# Substitutions in a minibinder against a putative Oceanospirillales thioesterase

The target was a protein from Oceanospirillales with a putative thioesterase domain, and the sequence used may cover only one domain: MLRAMEVDYRLYDGKQLQLTCPLSPNINDKGTFFGGSMSALTTICGWTMTSLKALEAGVNCDAVIAEQNLQFLTPARSELTAICECTTPETFTSCLQAGRRARLDLTVSLHSDGECVANFSGRYVAIPT

The starting design was a 72-residue minibinder: QPANFSEEIFAVIKIFQDGDLSFEEKEKKAKEVVKRFYERNKGSDGKEGKKEARRYAAALEKFAYKLQKLFQ

Predicted structure:
């Protein structure tokens, strides 16, 4: 799926994660970005952030999404950038290091040509393995 | 947590998203990143520092396998 969408991991600096996704393989019949691809990009962005935060806690985890909401604001007609910022909550790290599941609530914004075109929120769970 | 771990994390991500690399090439490059991380961090607290560095290195390696599946 990520290859078919041509997803690119553009940036991770320990706090901000950015993924990009070009229009061409994700275009709908109206010449704008397919909503299913927008949903996939935001979901994967949050999943990746949760996995990275678990990794930074030094705990091998599986990450799953429990709840999500995606609000489409305006059609997108060019490359998308998904942006997620997260400062790891202390409780996330302490729960994982104690061998417990840890919840991480994240937001992801989608941008096209500098304009926010969608807002995503997701509740993720990291599960020690 | 080890300092600058996000740099190694991102290096591994870039390796596995590279469509021009075979699985063997990705695995070799990722192991080099993991080894470099371990060597940088193994000396800080003697035996306990080595154990901690090895734990984070192992976690990074397992994360690489998840990326490989995502980019198949």
């Amino acid at each position: 799926m990520l290859r078919a969408m041509e997803v690119d991991y553009r940036l991770y600096d320990g706090k901000q994660l950015q993924l990009t996704c070009p229009l061409s393989p994700n275009i709908n019949d109206k010449g704008t970005f397919f909503g299913g691809s927008m949903s996939a990009l935001t979901t994967i962005c949050g999943w990746t952030m949760t996995s990275l935060k678990a990794l930074e806690a030094g705990v091998n985890c599986d990450a799953v999404i429990a709840e999500q909401n995606l609000q489409f604001l305006t059609p997108a007609r060019s490359e998308l950038t998904a942006i997620c910022e997260c400062t790891t909550p202390e409780t996330f790290t302490s729960c994982l290091q104690a061998g417990r599941r840890a919840r991480l609530d994240l937001t992801v914004s989608l941008h096209s040509d500098g304009e926010c075109v969608a807002n995503f929120s997701g509740r993720y769970v990291a599960i020690p393995t | 947590q080890p300092a600058n771990f996000s740099e190694e994390i991102f290096a591994v991500i870039k390796i596995f998203q590279d469509g021009d690399l075979s699985f063997e090439e990705k695995e070799k490059k990722a192991k080099e990143v993991v080894k470099r991380f371990y060597e940088r961090n193994k000396g800080s607290d003697g035996k306990e520092g080595k154990k901690e560095a090895r734990r984070y290195a192992a976690a990074l390696e397992k994360f690489a396998y998840k990326l490989q599946k995502l980019f198949q």

The site comprised a target strand (Asp8 to Tyr12), a helix running from Trp47 to Ala57, the segment that follows it (Gly58 to Asp62), and the N-terminal region around Leu2. The binder met this surface with its first and third helices and its N-terminal loop. All structures and binding effects described here are model predictions, and experiments might show otherwise.

Each design was made from the best one so far, called the parent, and compared with it. Substitutions always refer to the binder.

## 1. F10M and F71Y

Binder Phe10, in the first helix, lay along the target strand from Tyr9 to Tyr12. Phe71, in the third helix, rested against target Leu2 and Tyr9. The F10M/F71Y variant would be expected to bind about as tightly as the parent, and it was not adopted.

Met10 touched only target Leu11 and Tyr12. Tyr71 kept the old ring's contacts, reached target Arg3 and formed a hydrogen bond to the Val7 backbone. Either both changes were tolerated or their effects cancelled.

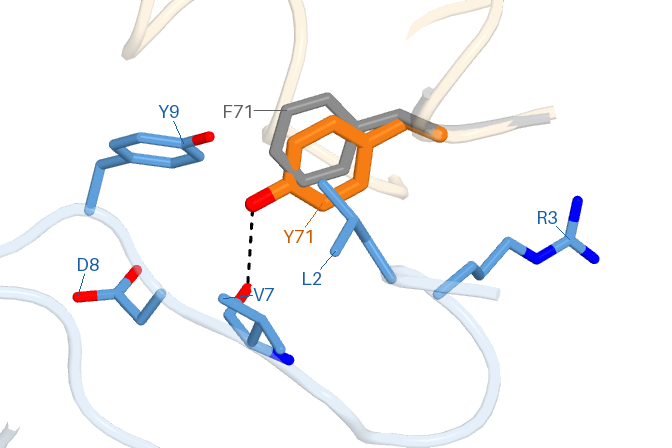
F71Y is shown with the old side chain in gray, the new one in orange, and target Leu2, Arg3, Val7, Asp8 and Tyr9 in blue. The close-ups each come from a single predicted structure, whose polar contacts are dashed; the discussion ignores those that don't recur across predictions.

## 2. F5M and G19P

Phe5, in the binder's N-terminal loop, leaned on target Leu55 and Glu56, while Gly19, in a later loop, had no lasting contact with the target. Together, F5M and G19P strengthened predicted binding, and this design became the parent.

Met5 touched Leu55 alone, but binder Pro2 now met target Glu56, and binder Ala3 formed a backbone hydrogen bond with it. Binder Arg55 also bonded to the backbone of target Ala57. The flexible methionine may have let the loop settle closer, and Pro19 may have stiffened the binder, but the two effects were not separated.

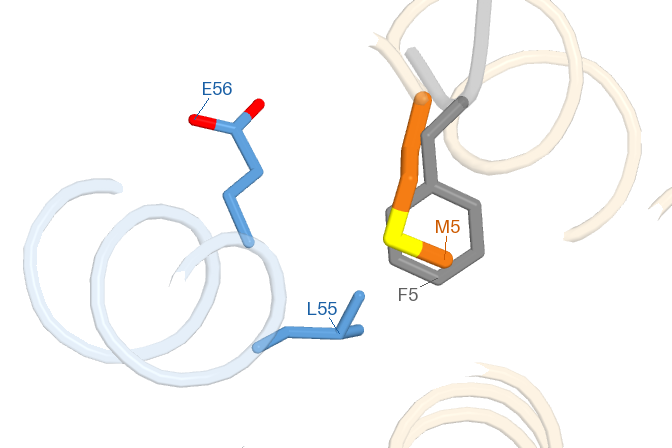
F5M is shown with target Leu55 and Glu56.

## 3. P2V and F71I

Binder Pro2 lay against target Glu56 and Thr93, and Phe71 against target Leu2 and Tyr9. When the P2V/F71I variant was set against the parent, its predicted binding was inferior, and it was discarded.

Val2 made no persistent contact, while Ile71 only grazed target Leu2 and Arg3 and no longer reached Tyr9. A short, branched side chain probably could not span the surface that the ring had covered, although the loss of proline may also have contributed.

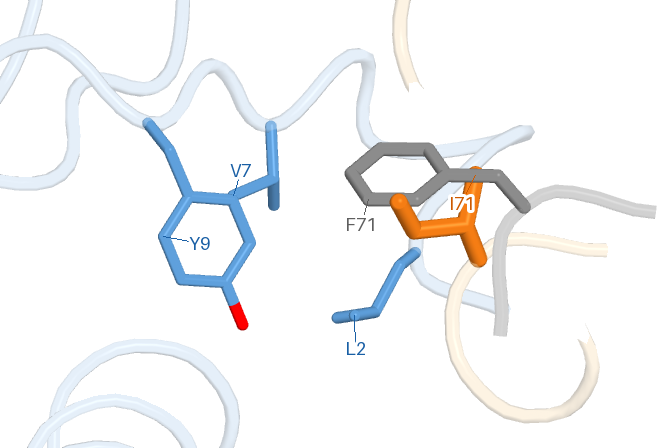
F71I is shown with target Leu2, Val7 and Tyr9.

## 4. R55I and F71Y

Arg55, in the binder's third helix, touched target Gly58 and formed hydrogen bonds to the backbone of Ala57 and Gly58. Phe71 still sat against target Leu2 and Tyr9. Judged against the parent, R55I with F71Y conferred essentially no change in predicted binding, so the parent stayed.

Ile55 remained against Gly58 but could not make the side-chain hydrogen bonds. Tyr71 repeated its contacts from design 1. The arginine's bonds seemed dispensable, unless the tyrosine made up for them.

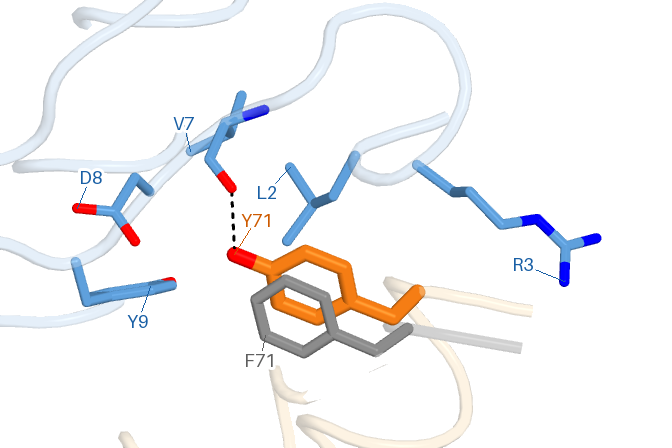
F71Y is shown with target Leu2, Arg3, Val7, Asp8 and Tyr9.

## 5. F10M and Y56H

Binder Phe10 now covered target Arg10, Leu11 and Tyr12. Tyr56, in the third helix, lay over target Glu56, Ala57 and Gly58, where the target helix ends. With F10M and Y56H in place, the binder was predicted to outperform the parent, which it replaced.

Met10 again touched Leu11 and Tyr12. His56 kept the tyrosine's contacts and added hydrogen bonds to the backbone of target Glu56 and Gly58. Helix ends often leave carbonyl groups unpaired, and a compact ring with nitrogen donors suits them. Since F10M had brought no gain in design 1, histidine was the likelier cause, though it was not tested alone.

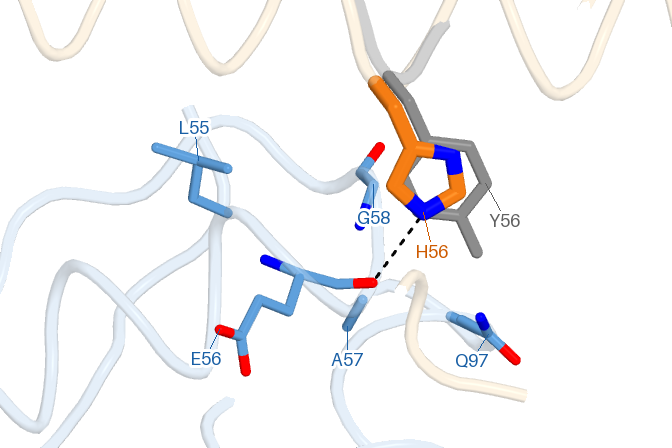
Y56H is shown with target Leu55, Glu56, Ala57, Gly58 and Gln97.

## 6. A3P and F71E

Binder Ala3 shared a backbone hydrogen bond with target Glu56. Phe71 contacted target Leu2 and Tyr9, and its backbone bonded to Arg3. One would expect the A3P/F71E variant to bind much more weakly than the parent, and it was rejected.

Proline has no backbone NH to donate, and Pro3 lost the bond and merely brushed Glu56. Glu71 retained only Leu2, placing a charge where a hydrophobic ring had been. Either change could have contributed to the large drop.

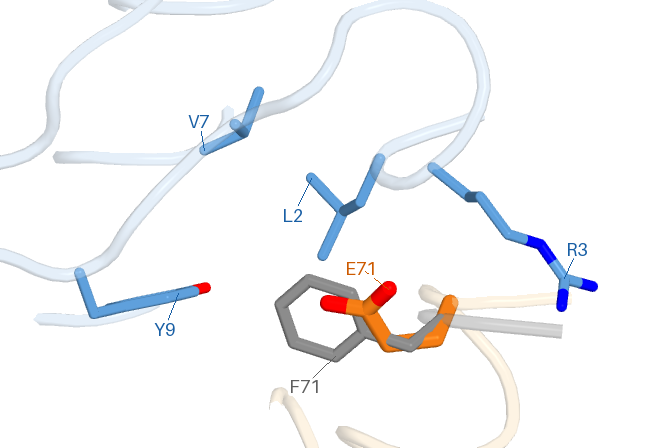
F71E is shown with target Leu2, Arg3, Val7 and Tyr9.

## 7. S6A and F16I

In the binder's first helix, Ser6 sat against target Tyr12 and Asp13, while Phe16 had no regular partner on the target. The pair S6A and F16I strengthened predicted binding and was carried forward in a new parent.

Ala6 kept the same neighbors, and Ile16 stayed clear of the target. Binder Met10 and Leu67 both gained contact with target Tyr9. Alanine favors helices more than serine does and suits an aromatic neighbor, so it may have steadied the helix. An indirect effect of Ile16 was also possible.

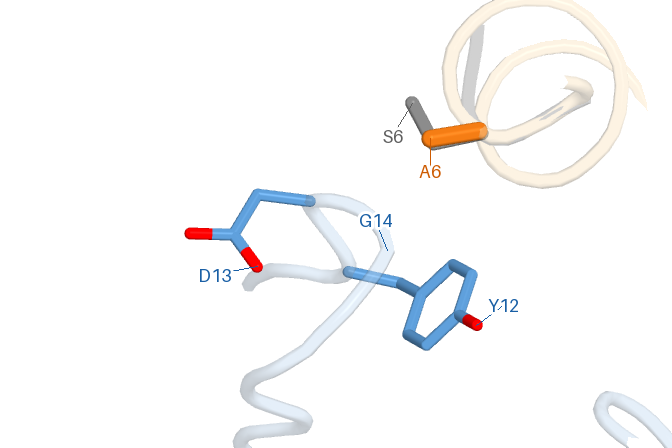
S6A is shown with target Tyr12, Asp13 and Gly14.

## 8. K35G and Q68L

Neither Lys35, in the binder's second helix, nor Gln68, in the third, engaged the target. In the prediction, binding of the K35G/Q68L variant was indistinguishable from the parent's, and the parent was kept.

The new residues also stayed off the interface. Glycine tends to destabilize helices, but any such cost was not apparent here.

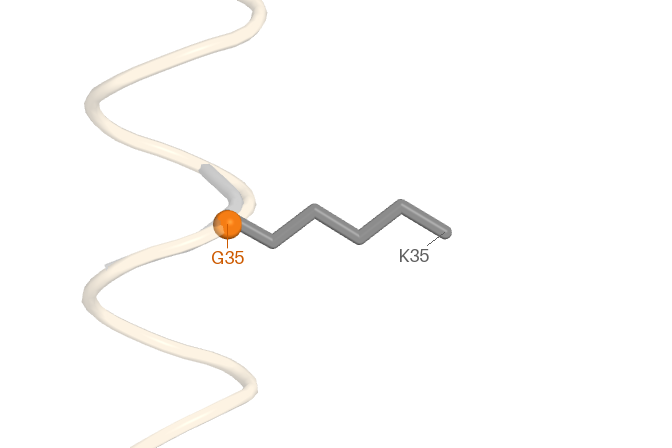
K35G is shown, with no target residue near enough to draw.

## 9. K62N and K69A

In the binder's third helix, Lys62 rested on target Asn60, and Lys69 had no stable target contact. Relative to the parent, K62N and K69A conferred no appreciable change in modelled binding and were not retained.

Asn62 still reached Asn60, suggesting that this contact needed neither lysine's length nor its charge. Binder Phe63 lost touch with target Trp47 at no evident cost.

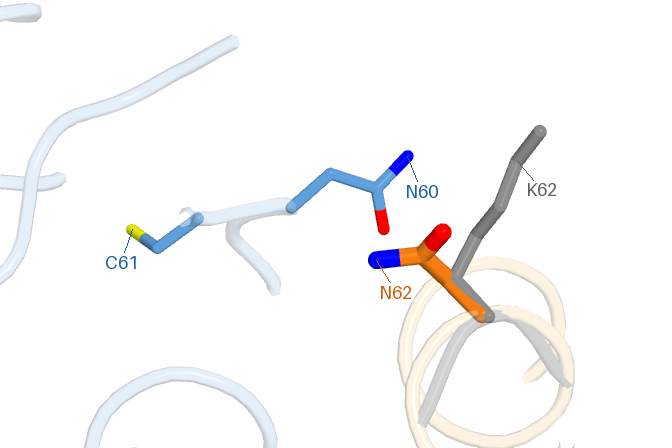
K62N is shown with target Asn60 and Cys61.

## 10. E8D and A11R

Glu8 and Ala11 belonged to the binder's first helix, but neither held a contact with the target. With E8D and A11R in place, the binder roughly matched the parent in predicted affinity, and the parent remained.

Neither new residue reached the target. Binder Pro2 and Ala3 lost their contacts, while Met5 gained target Glu56 and Lys66 gained target Trp47. The binder's N-terminal tip therefore appeared able to let go with little penalty.

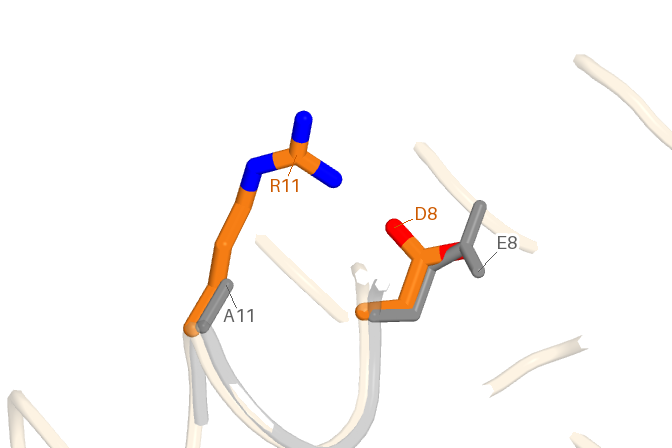
E8D and A11R are shown, with no target residue close enough to include.

## 11. R36E and K62N

Arg36, in the binder's second helix, lay outside the interface, and Lys62 adjoined target Asn60. The R36E/K62N variant would be expected to bind about as well as the parent, and it was set aside.

Asn62 again preserved the contact. Glu36 found no partner, which probably explains why the charge reversal mattered so little.

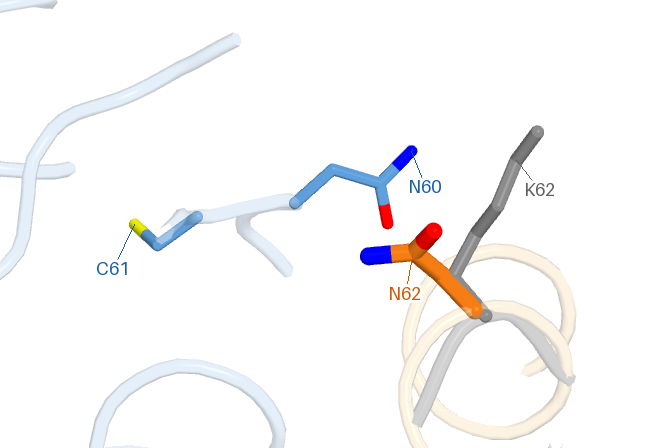
K62N is shown beside target Asn60 and Cys61.

## 12. D20S and A58R

Asp20, in a binder loop, had no sustained contact with the target, and Ala58, in the third helix, just grazed target Asn60. D20S and A58R left predicted binding essentially unchanged and were not kept.

Neither Ser20 nor Arg58 engaged the target, so the longer side chain brought no new interaction. A backbone hydrogen bond between binder Leu70 and target Leu2 disappeared without a clear effect.

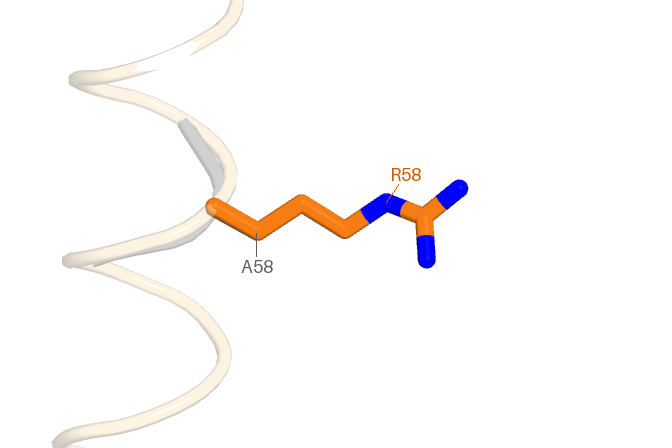
A58R is shown, with no target residue within drawing range.

## 13. K26I and K47P

Binder Lys26 and Lys47, in the second and third helices, both lacked consistent target contacts. Set against the parent, the K26I/K47P variant showed comparable computed binding, and the parent stood.

Neither replacement formed a lasting contact, although the backbone of binder Ile16 gained a hydrogen bond to target Arg3. Proline can disrupt a helix, but it seemed to be tolerated at this distance along the helix from the contacting residues.

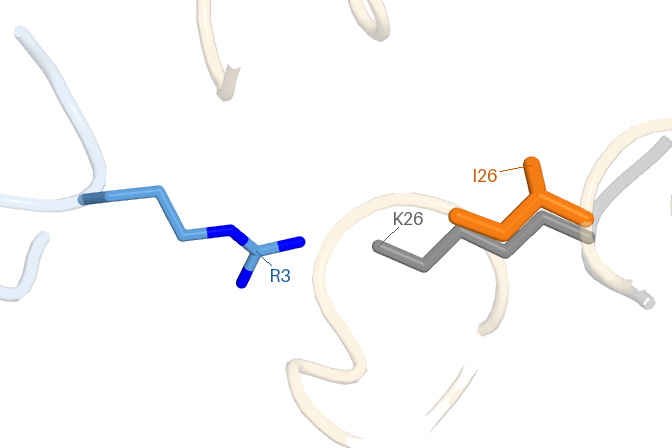
K26I is shown with target Arg3.

## 14. S44G and A58R

Ser44 lay in a binder loop outside the interface, and Ala58 made only glancing contact with target Asn60. Compared with the parent, S44G and A58R conferred no real change in predicted binding, and neither was adopted.

Gly44 and Arg58 both stayed free of the target, and the rest of the interface was unaltered.

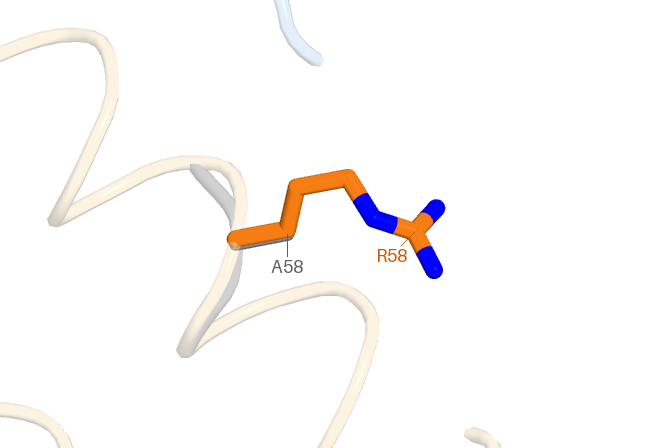
A58R is shown, with no target residue near enough to appear.

## 15. K66I and F71Q

Lys66, in the binder's third helix, formed a salt bridge with target Asp62 and a hydrogen bond to the Cys61 backbone. Phe71 lay against target Leu2 and Tyr9. With K66I and F71Q in place, the binder was predicted to underperform the parent, and it was dropped.

Ile66 touched target Trp47 but made neither polar interaction. Gln71 kept Leu2 and lost Tyr9, as glutamate had. Both the missing charge pair and the missing ring were plausible causes.

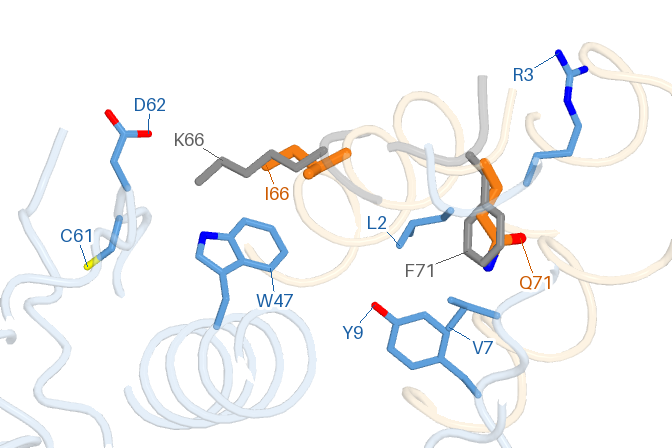
F71Q and K66I are shown with target Leu2, Arg3, Val7, Tyr9, Trp47, Cys61 and Asp62.

## 16. K28R and K62N

Lys28, in the binder's second helix, did not engage the target, whereas Lys62 touched target Asn60. One would expect the K28R/K62N variant to bind about as tightly as the parent, which was retained.

Arg28 conserved the charge and remained outside the interface. As in designs 9 and 11, Asn62 stayed against Asn60 while binder Phe63 parted from target Trp47, so that particular ring contact appeared inessential.

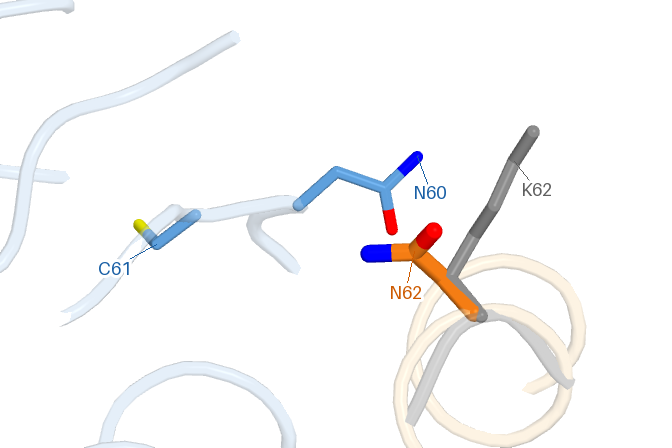
K62N is shown next to target Asn60 and Cys61.

## 17. K50R and A58R

In the binder's third helix, Lys50 had no target partner and Ala58 lightly brushed target Asn60. K50R and A58R left modelled binding about where it was, and the parent did not change.

Neither arginine settled against the target, and no other contact shifted. Position 58 again seemed to be peripheral.

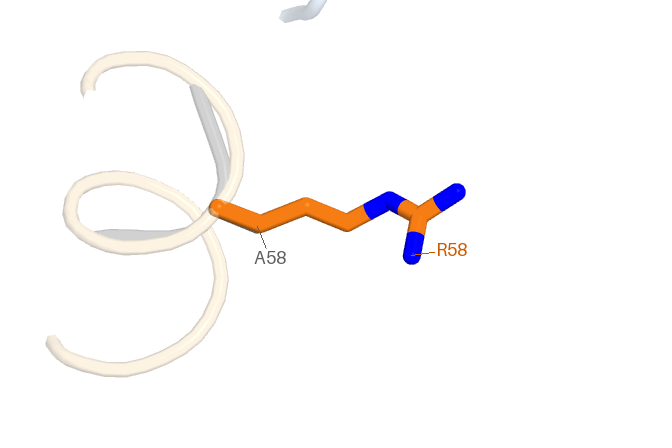
A58R is shown, with no target residue close enough to draw.

## 18. L60V and F71L

Binder Leu60, in the third helix, made marginal contact with target Leu55, and Phe71 bridged target Leu2 and Tyr9. The predicted binding of the L60V/F71L variant was inferior to the parent's, and it was not carried forward.

Val60 was as marginal as the leucine had been. Leu71 kept Tyr9 but lost Leu2, and binder Leu70 lost its backbone bond to Leu2. This suggested that hydrophobicity alone was insufficient at position 71, though valine's lower helix propensity could also have played a part.

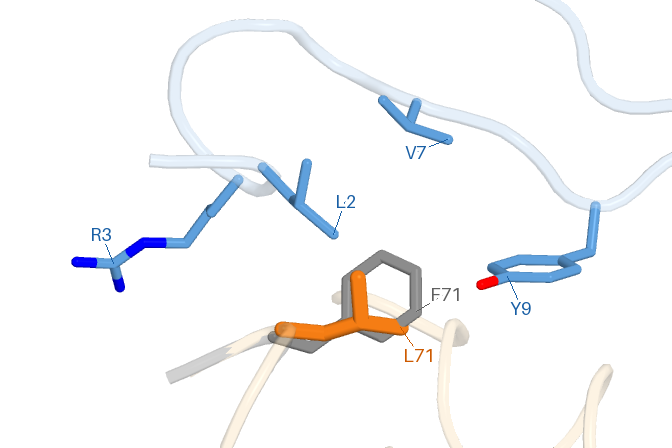
F71L is shown with target Leu2, Arg3, Val7 and Tyr9.

## 19. Q17F and F63I

Gln17, in the binder's first helix, lay against target Asp8 and Tyr9, with hydrogen bonds to Asp8 and the Tyr9 backbone. Phe63, in the third helix, nestled among target Trp47, Ser51, Leu52 and Leu55. Judged against the parent, Q17F and F63I conferred greatly diminished predicted binding and were rejected.

Phe17 touched Tyr9 but lost the hydrogen bonds, and Ile63 reached only Leu55. Binder Met10 and Leu67 also came away from Tyr9. Removing a polar anchor and a well-seated ring together probably loosened both helices, but the share due to each was unresolved.

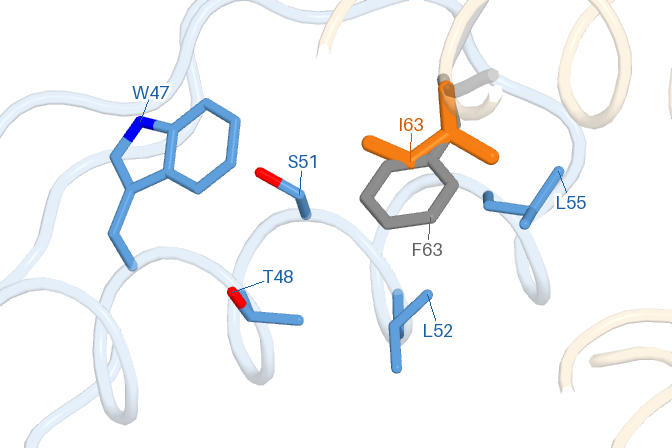
F63I is shown with target Trp47, Thr48, Ser51, Leu52 and Leu55.

## The best design and what the target favors

Design 7 was the best overall, with a confidently modelled interface and far better predicted binding than the starting design. It carried F5M, S6A, F10M, F16I, G19P and Y56H: QPANMAEEIMAVIKIIQDPDLSFEEKEKKAKEVVKRFYERNKGSDGKEGKKEARRHAAALEKFAYKLQKLFQ

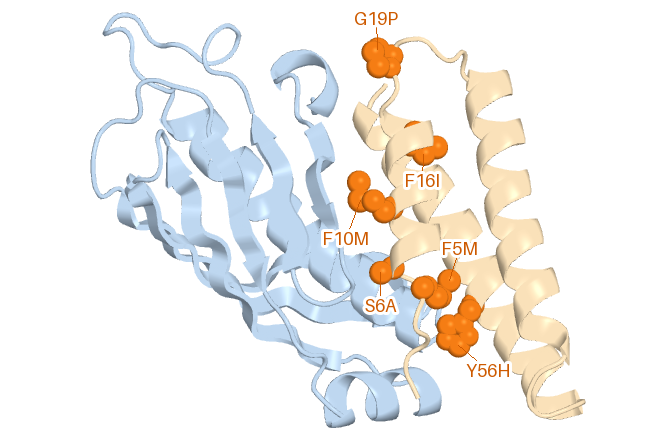
The final complex is shown with the target in pale blue, the binder in pale orange, and the side chains that differ from the start as orange spheres.

Because substitutions came in pairs, preferences at single positions remained inferences. The predictions favored an aromatic ring at binder position 71, spanning target Leu2 and Tyr9. Phenylalanine and tyrosine both served, whereas every design with isoleucine, leucine, glutamine or glutamate there fared worse. They also favored keeping Phe63 against the target helix. Binder Ile9, Met10, Ile13, Leu67 and Leu70 supplied the surrounding hydrophobic surface, although only position 10 among these was varied.

The favored polar residues were Gln17 facing target Asp8 and the Tyr9 backbone, His56 at the end of the target helix, and Lys66 beside target Asp62. The improved designs also had a flexible methionine at position 5 and a small alanine at position 6, accompanied by Pro19 and Ile16 outside the interface. Binder positions 55, 58 and 62 tolerated the replacements tried, and most changes away from the interface made little difference. The predictions argued against non-aromatic side chains at 63 and 71, hydrophobic replacements for the hydrogen-bonding residues at 17 and 66, and, less certainly, valine at 2 or 60 and proline at 3.